Interviewer: What surface of the target does the binder cover?

Designer: The target is a nuclear transport factor 2 family protein from Pseudomonadota. The binder covers a hydrophobic patch between a helix and several strands, along with neighbouring loops that carry prolines and charged residues. Every structure and outcome here is computed, with no binding measured.

Interviewer: The target sequence is MRTTAIVVLALAMLASGKARAEDVDKAACVPSTETSRELVRSFYTKALVDKQVRPAFEQYVAPDFVEHKPDIPGGNRDAVMDFLEGIVKDVPEARWEILRTVADNDLVFVHVRFVPATGAPAYALADLFRVDECKIVEHWDVVEPPREGQPNPNSRF

The starting minibinder is MTVIEVVFELLSLLPKEDGMSAEEVVEFMKENGLSKKEIKFASSLIVLGNGGVNSDELKDEVDKL

Predicted starting complex, target first:
Amino acid sequence: MRTTAIVVLALAMLASGKARAEDVDKAACVPSTETSRELVRSFYTKALVDKQVRPAFEQYVAPDFVEHKPDIPGGNRDAVMDFLEGIVKDVPEARWEILRTVADNDLVFVHVRFVPATGAPAYALADLFRVDECKIVEHWDVVEPPREGQPNPNSRF
Amino acid sequence: MTVIEVVFELLSLLPKEDGMSAEEVVEFMKENGLSKKEIKFASSLIVLGNGGVNSDELKDEVDKL
Repeated sequence: MRTTAIVVLALAMLASGKARAEDVDKAACVPSTETSRELVRSFYTKALVDKQVRPAFEQYVAPDFVEHKPDIPGGNRDAVMDFLEGIVKDVPEARWEILRTVADNDLVFVHVRFVPATGAPAYALADLFRVDECKIVEHWDVVEPPREGQPNPNSRF
Repeated sequence: MTVIEVVFELLSLLPKEDGMSAEEVVEFMKENGLSKKEIKFASSLIVLGNGGVNSDELKDEVDKL
């Protein structure tokens, strides 16, 4: 009876722990500078650094997401996923390196070095995200393509 | 030109040309000797770079190759 009661309580605590973990996760999703930064960094890492585009969008990006990148017709979540999956497929050596993240409440800036292949010159990416209700809801970017030489001895990174 | 040099050239041209159609972008790549694989590679990098081309139309033209 004593040992059986302990085992039952442990199983109940595990079930309660799962439900409590979900409750803690919902509470941890309260919008703030730090939670917004963590959300966007986690998304960016999963989608682009780790090249798991579709799972990352399904996990982190709202269905009514708005894309502002000028060359993406429709400016919607599916269009961006298709584009990024295309990069992963057609640029198999592509590397995204997150250099800096800066957040202010619901806005997150990500500074990125993108290299299309080993030894290729880098793109400088500036990605701005908006977060709402613990989802990414909006994105803009500015991109500086590679260039040859520069008078400034400091790199763009 | 190498594939990267073609990408650089297109990224400098597209903003100044009142937009090139996807068909014109792909023809430029073919005229510079890029293979189908290189055209797919370059096309992705042009859209990444905000070159000024409709990504769906570019994908459609590339798929015809």

Designer: The binder has 65 residues, so any higher number here belongs to the target. Each mutant is built on and compared with the parent sequence, the best design up to that point.

Interviewer: Binder Leu48, in helix 3, rests against target Phe83, Ile87, Phe114 and Tyr123, and its backbone hydrogen-bonds to Lys69. Is L48D predicted to out-bind the parent?

Designer: No, it falls far short, with no reliable bound structure. Burying a carboxylate among those hydrophobic side chains probably costs too much.

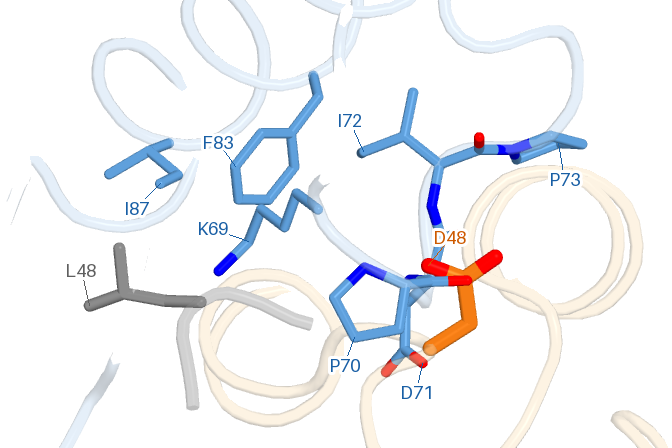
L48D laid onto the parent's pose near target Lys69, Phe83 and Ile87, with the old side chain gray, the new one orange and target residues blue. The close-ups each come from a single predicted structure, whose polar contacts are dashed; the text follows the consensus of the predictions, so the two can differ.

Interviewer: F8W/L48F alters that leucine and Phe8, which lies on target Pro146 from helix 1. Is the target held more firmly in the prediction?

Designer: No, less firmly. Trp8 hydrogen-bonds to the Pro146 backbone and Phe48 also reaches Trp96 and Leu125, but binder Ser44 loses Ile87 and Val47 loses its bond to Lys69. The extra bulk may unseat helix 3.

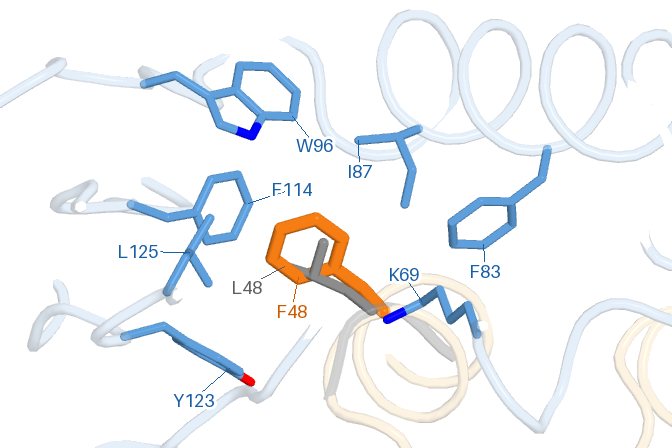
L48F among target Phe83, Ile87, Trp96, Phe114, Tyr123 and Leu125.

Interviewer: Binder Ile4 touches target Pro121, while Gly49 only grazes Lys69, Tyr123, Val143 and Pro145. Would you keep I4F/G49K or drop it?

Designer: Drop it; predicted binding suffers badly, and no placement is convincing. A lysine may be crowded or repelled beside Lys69, though Phe4 could also be responsible.

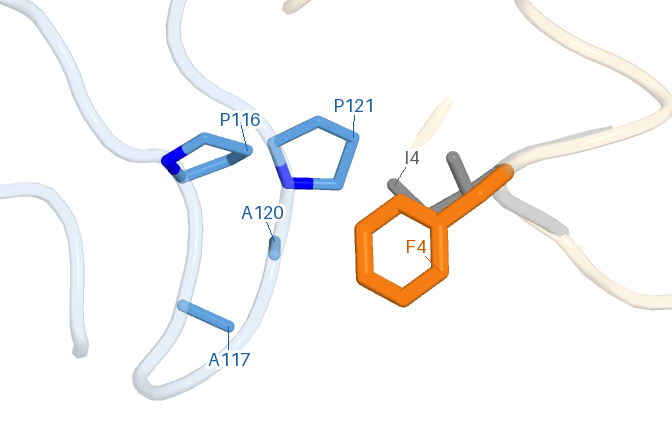
I4F laid onto the parent's pose near target Pro116, Ala120 and Pro121.

Interviewer: Binder Asn50, in the loop after helix 3, hydrogen-bonds to target Lys69 and Asp141 and touches Pro70. Asp56 lies against Pro73. Can N50Y/D56Y beat the parent in the model?

Designer: No, it does far worse, leaving the complex uncertain. Tyrosine may be too large to bridge those charges as asparagine does, but the two changes can't be separated.

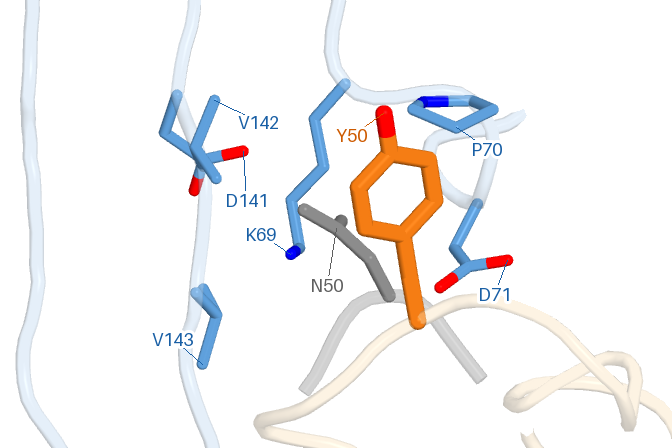
N50Y beside target Lys69, Pro70 and Asp141.

Interviewer: Binder Leu11 contacts target Tyr123 and Pro145, and the Gly52 backbone bonds to Asp71. I'm curious whether L11I/G52R tightens predicted binding.

Designer: No, it loosens it greatly, and no dependable pose emerges. Isoleucine's branching could disturb helix 1, or arginine could disturb the loop.

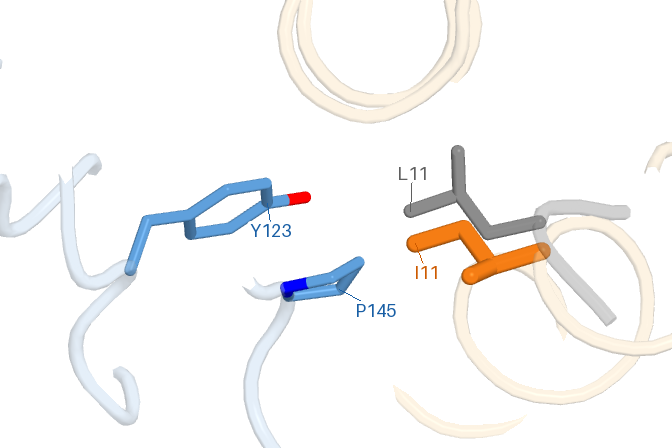
L11I near target Tyr123 and Pro145.

Interviewer: Binder Ser55, in helix 4, hydrogen-bonds to the target's Asp71 backbone through both its backbone and its side chain. Keep S55Y or drop it?

Designer: Keep it; predicted binding improves, making this the parent sequence. Tyr55 retains the bond between backbones and reaches Phe83. Covering that aromatic surface seems worth more than serine's side-chain bond.

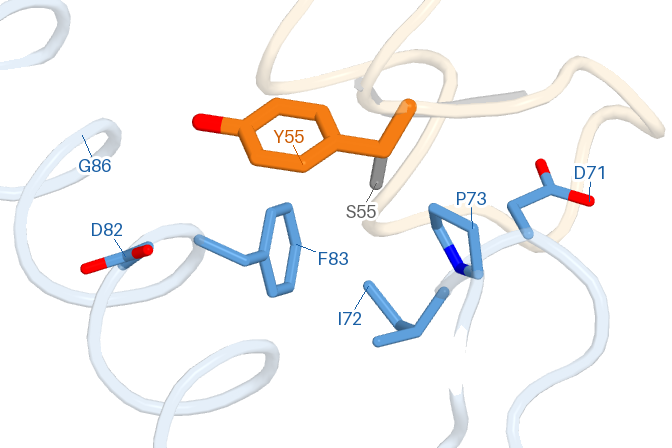
S55Y near target Asp71, Ile72 and Phe83.

Interviewer: I4P/S44Y replaces Ile4, against target Pro121, and Ser44, against Ile87. Is it expected to out-bind the parent?

Designer: Yes, by a wide margin, and both changes carry forward. Tyr44 spreads over Phe83, Gly86, Ile87, Asp90 and Val91 and hydrogen-bonds to Asp90. Binder Lys40 gains a salt bridge to Asp90, while the leucines at 11, 45 and 48 give up some packing. Pro4 has no lasting contact, so the ring lying along the target helix is the likelier cause, though it isn't tested alone.

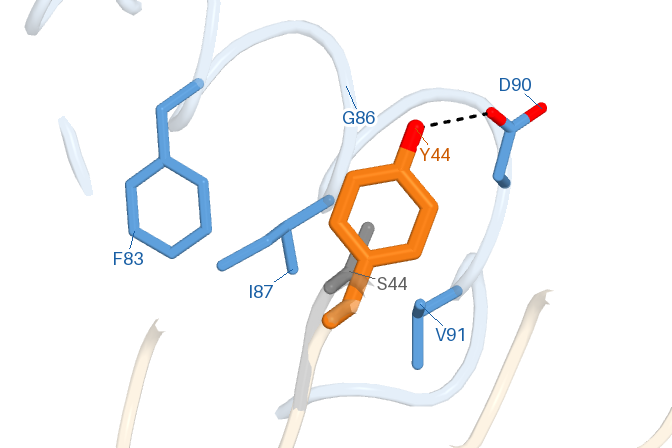
S44Y against target Phe83, Gly86, Ile87, Asp90 and Val91.

Interviewer: Binder Leu45 sits on target Pro116 and Tyr123. Val47 touches Asp71 and Phe83, with a backbone bond to Lys69. Does L45E/V47Y give a firmer modelled hold?

Designer: No, a much weaker one, without a trustworthy pose. Glutamate puts charge on a nonpolar surface and tyrosine may overfill the valine's space; either might suffice.

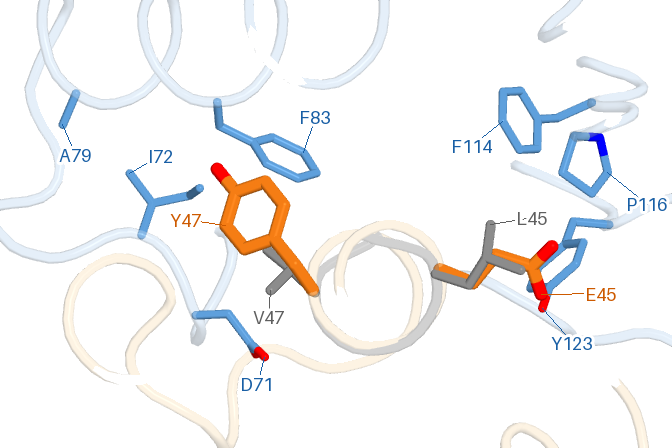
L45E/V47Y laid onto the parent's pose near target Asp71, Phe83, Pro116 and Tyr123.

Interviewer: L11W/V47G shrinks that valine and enlarges Leu11, which now rests on target Pro145. Would you keep it?

Designer: Drop it; predicted binding falls sharply and the binder finds no clear position. Glycine offers Phe83 no side chain and can weaken a helix, while tryptophan may not fit.

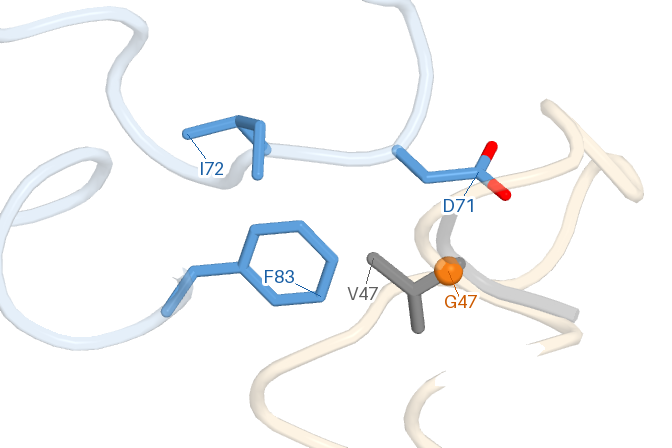
V47G near target Asp71, Ile72 and Phe83.

Interviewer: Can G52H, at the loop glycine whose backbone bonds to target Asp71, outdo the parent in the prediction?

Designer: No, it roughly ties, so Gly52 stays. His52 preserves the bond and adds contact with Pro70. The backbone seems to do the useful work here.

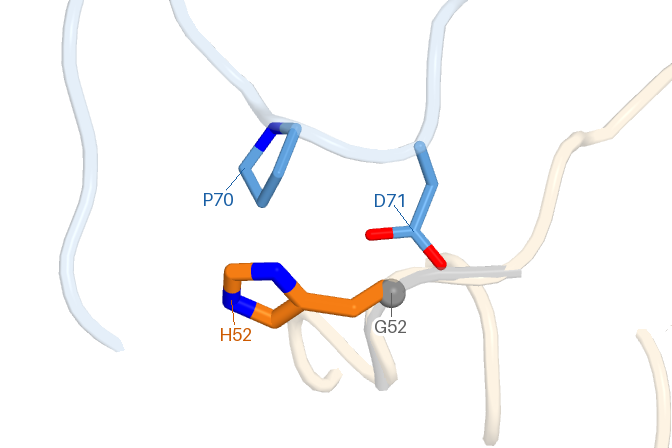
G52H beside target Pro70 and Asp71.

Interviewer: Binder Phe8 now only brushes target Pro146, while Tyr44 covers the target helix and bonds to Asp90. I'd like your view on whether F8L/Y44F is expected to bind more firmly.

Designer: No, less firmly. Leu8 settles on Pro146, and Phe44 touches the same residues as the tyrosine but cannot hydrogen-bond to Asp90. The missing hydroxyl is the likely cost, though Leu8 may contribute.

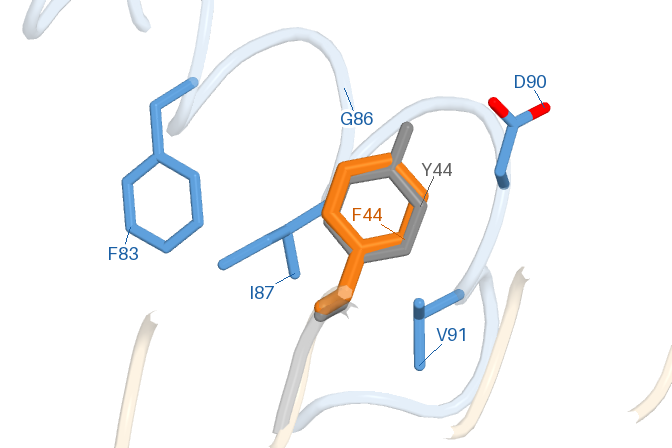
Y44F against target Phe83, Ile87 and Asp90.

Interviewer: N50D/V53F changes the asparagine bridging target Lys69 and Asp141, and Val53, whose backbone bonds to Asp71. Keep or drop?

Designer: Drop it; modelled binding suffers greatly. Phe53 keeps its bond and Asp50 forms a salt bridge with Lys69, but Asp50 also sits near Asp71 and Asp141, where repulsion probably outweighs the gain. The Lys40 salt bridge and Val47's backbone bond disappear too.

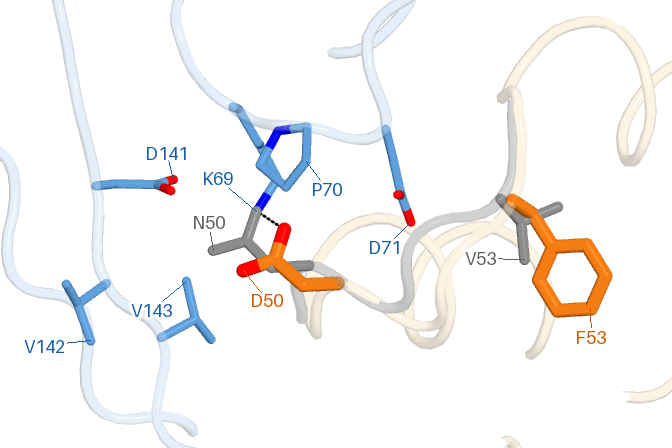
N50D/V53F near target Lys69, Asp71 and Asp141.

Interviewer: What about V47E alone, at the valine touching target Asp71 and Phe83? Is it predicted to beat the parent?

Designer: No, it falls well short. Glu47 retains the Lys69 bond and the Phe83 contact, but brings negative charge close to Asp71, which likely repels it. Helix 1 also shifts its contacts, with Leu11 losing Pro145.

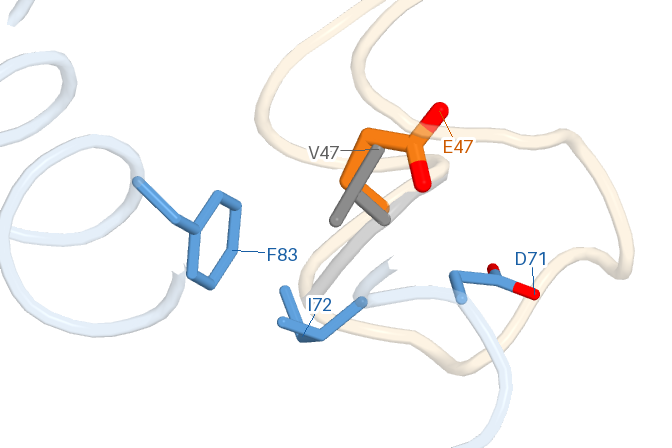
V47E near target Asp71, Ile72 and Phe83.

Interviewer: Binder Leu45 lies on target Pro116 and Tyr123, and Leu48 on Phe114 and Tyr123, still bonding to Lys69. Does L45K/L48F strengthen the computed hold?

Designer: No, it weakens it drastically, and no credible complex forms. Phe48 still allowed a pose in an earlier mutant, so I suspect Lys45. Both charges tried there accompany large losses, although neither comes alone.

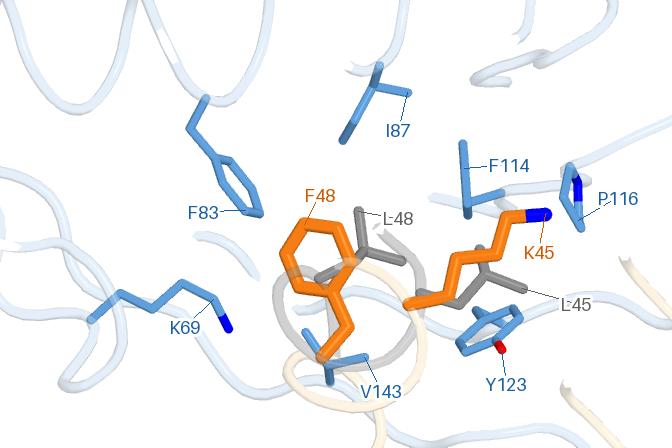
L45K/L48F near target Phe114, Pro116 and Tyr123.

Interviewer: Binder Phe41, in helix 3, contacts target Val91 and Pro116, and Gly49 skims Lys69 and Val143. Would you keep F41Q/G49S?

Designer: Keep it; predicted binding improves, and it becomes the parent sequence. Gln41 still touches Val91 and adds a hydrogen bond to the Asp90 backbone, while Ser49 makes only faint contact. Binder Val53 gains packing on Asp71, though Lys40's salt bridge and Leu48's Tyr123 contact go. The glutamine's bond may explain the gain, but serine could share the credit.

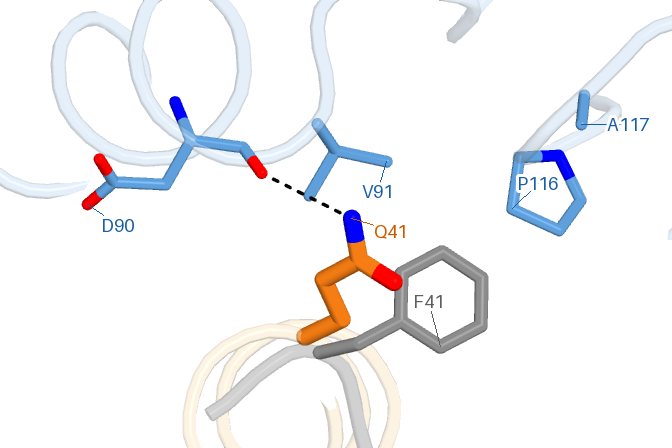
F41Q near target Asp90, Val91 and Pro116.

Interviewer: S49G/N50H reverts that lightly touching serine and replaces the asparagine bonded to target Lys69 and Asp141. Can it out-bind the parent in the model?

Designer: No, it falls far short. His50 keeps both bonds and adds packing on Val142 and Val143, and Gly49 hardly touches anything. Binder Val47 loses its Lys69 bond and Val53 its packing on Asp71, so the ring may displace the loop, but the contacts don't fully explain so large a drop.

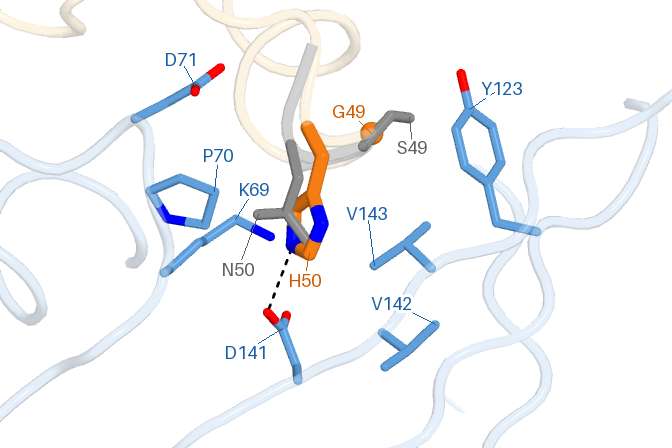
S49G/N50H near target Lys69, Asp141, Val142 and Val143.

Interviewer: Binder Phe8 is barely in reach of target Pro146, and Asn54, in the loop, rests on Pro73. Does F8L/N54S leave the target more firmly bound, as modelled?

Designer: No, about as firmly, so the parent stands. Leu8 gains contact with Pro146, Ser54 only grazes Asp71 and Pro73, and Val53 loses its packing on Asp71. Both positions seem tolerant, which adds to the suspicion that Y44F caused the earlier loss.

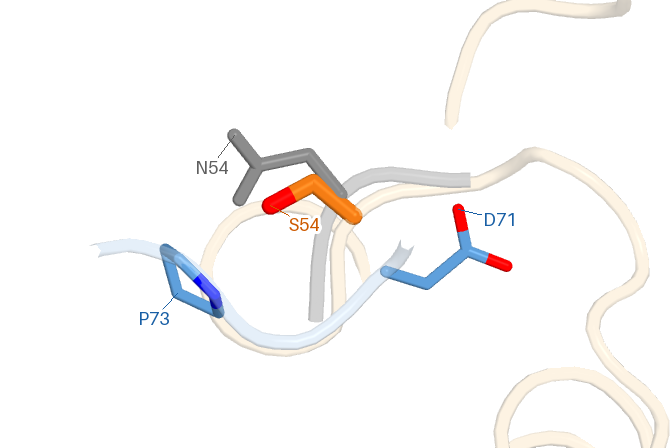
N54S near target Asp71 and Pro73.

Interviewer: Which design comes out best overall?

Designer: The one carrying I4P/F41Q/S44Y/G49S/S55Y. It is predicted to bind far better than the start, and its interface is modelled with confidence.

Its sequence is MTVPEVVFELLSLLPKEDGMSAEEVVEFMKENGLSKKEIKQASYLIVLSNGGVNYDELKDEVDKL

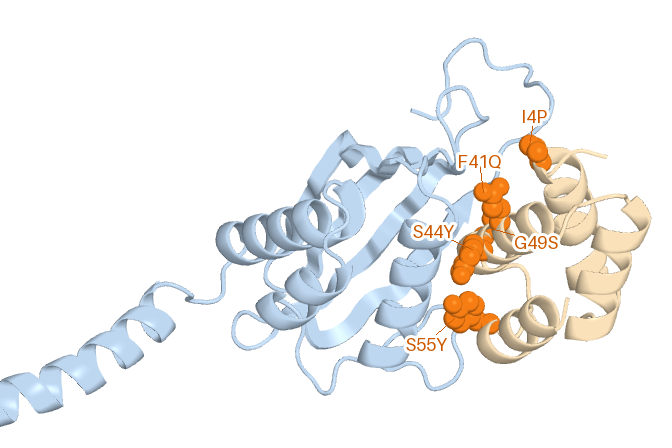
The final complex, with the target pale blue, the binder pale orange and side chains that differ from the start as orange spheres.

Interviewer: So what does this target want from a binder?

Designer: The predictions favor an interface carried by helix 3, the following loop and the start of helix 4. On the binder, they favor tyrosine at 44, covering the target helix and bonding to Asp90, and tyrosine at 55, against Ile72 and Phe83. They favor leucines at 45 and 48 near target Phe114, valine at 47 on Phe83, and the small, neutral Asn50 between Lys69 and Asp141. Binder residues 51 to 53 hold Asp71 through their backbone. Gln41 with a small residue at 49 also does well, and Leu11 on Pro145 is best left alone, though that evidence comes from paired changes.

They disfavor charge at 45 or 48, acids at 47 or 50 near the target's aspartates, and bulky rings at 47, 48 or 50. Of these, only the acids at 47 and 48 are tested singly. Extra contacts bring no predicted gain in the mutants that also lose Val47's backbone bond to target Lys69.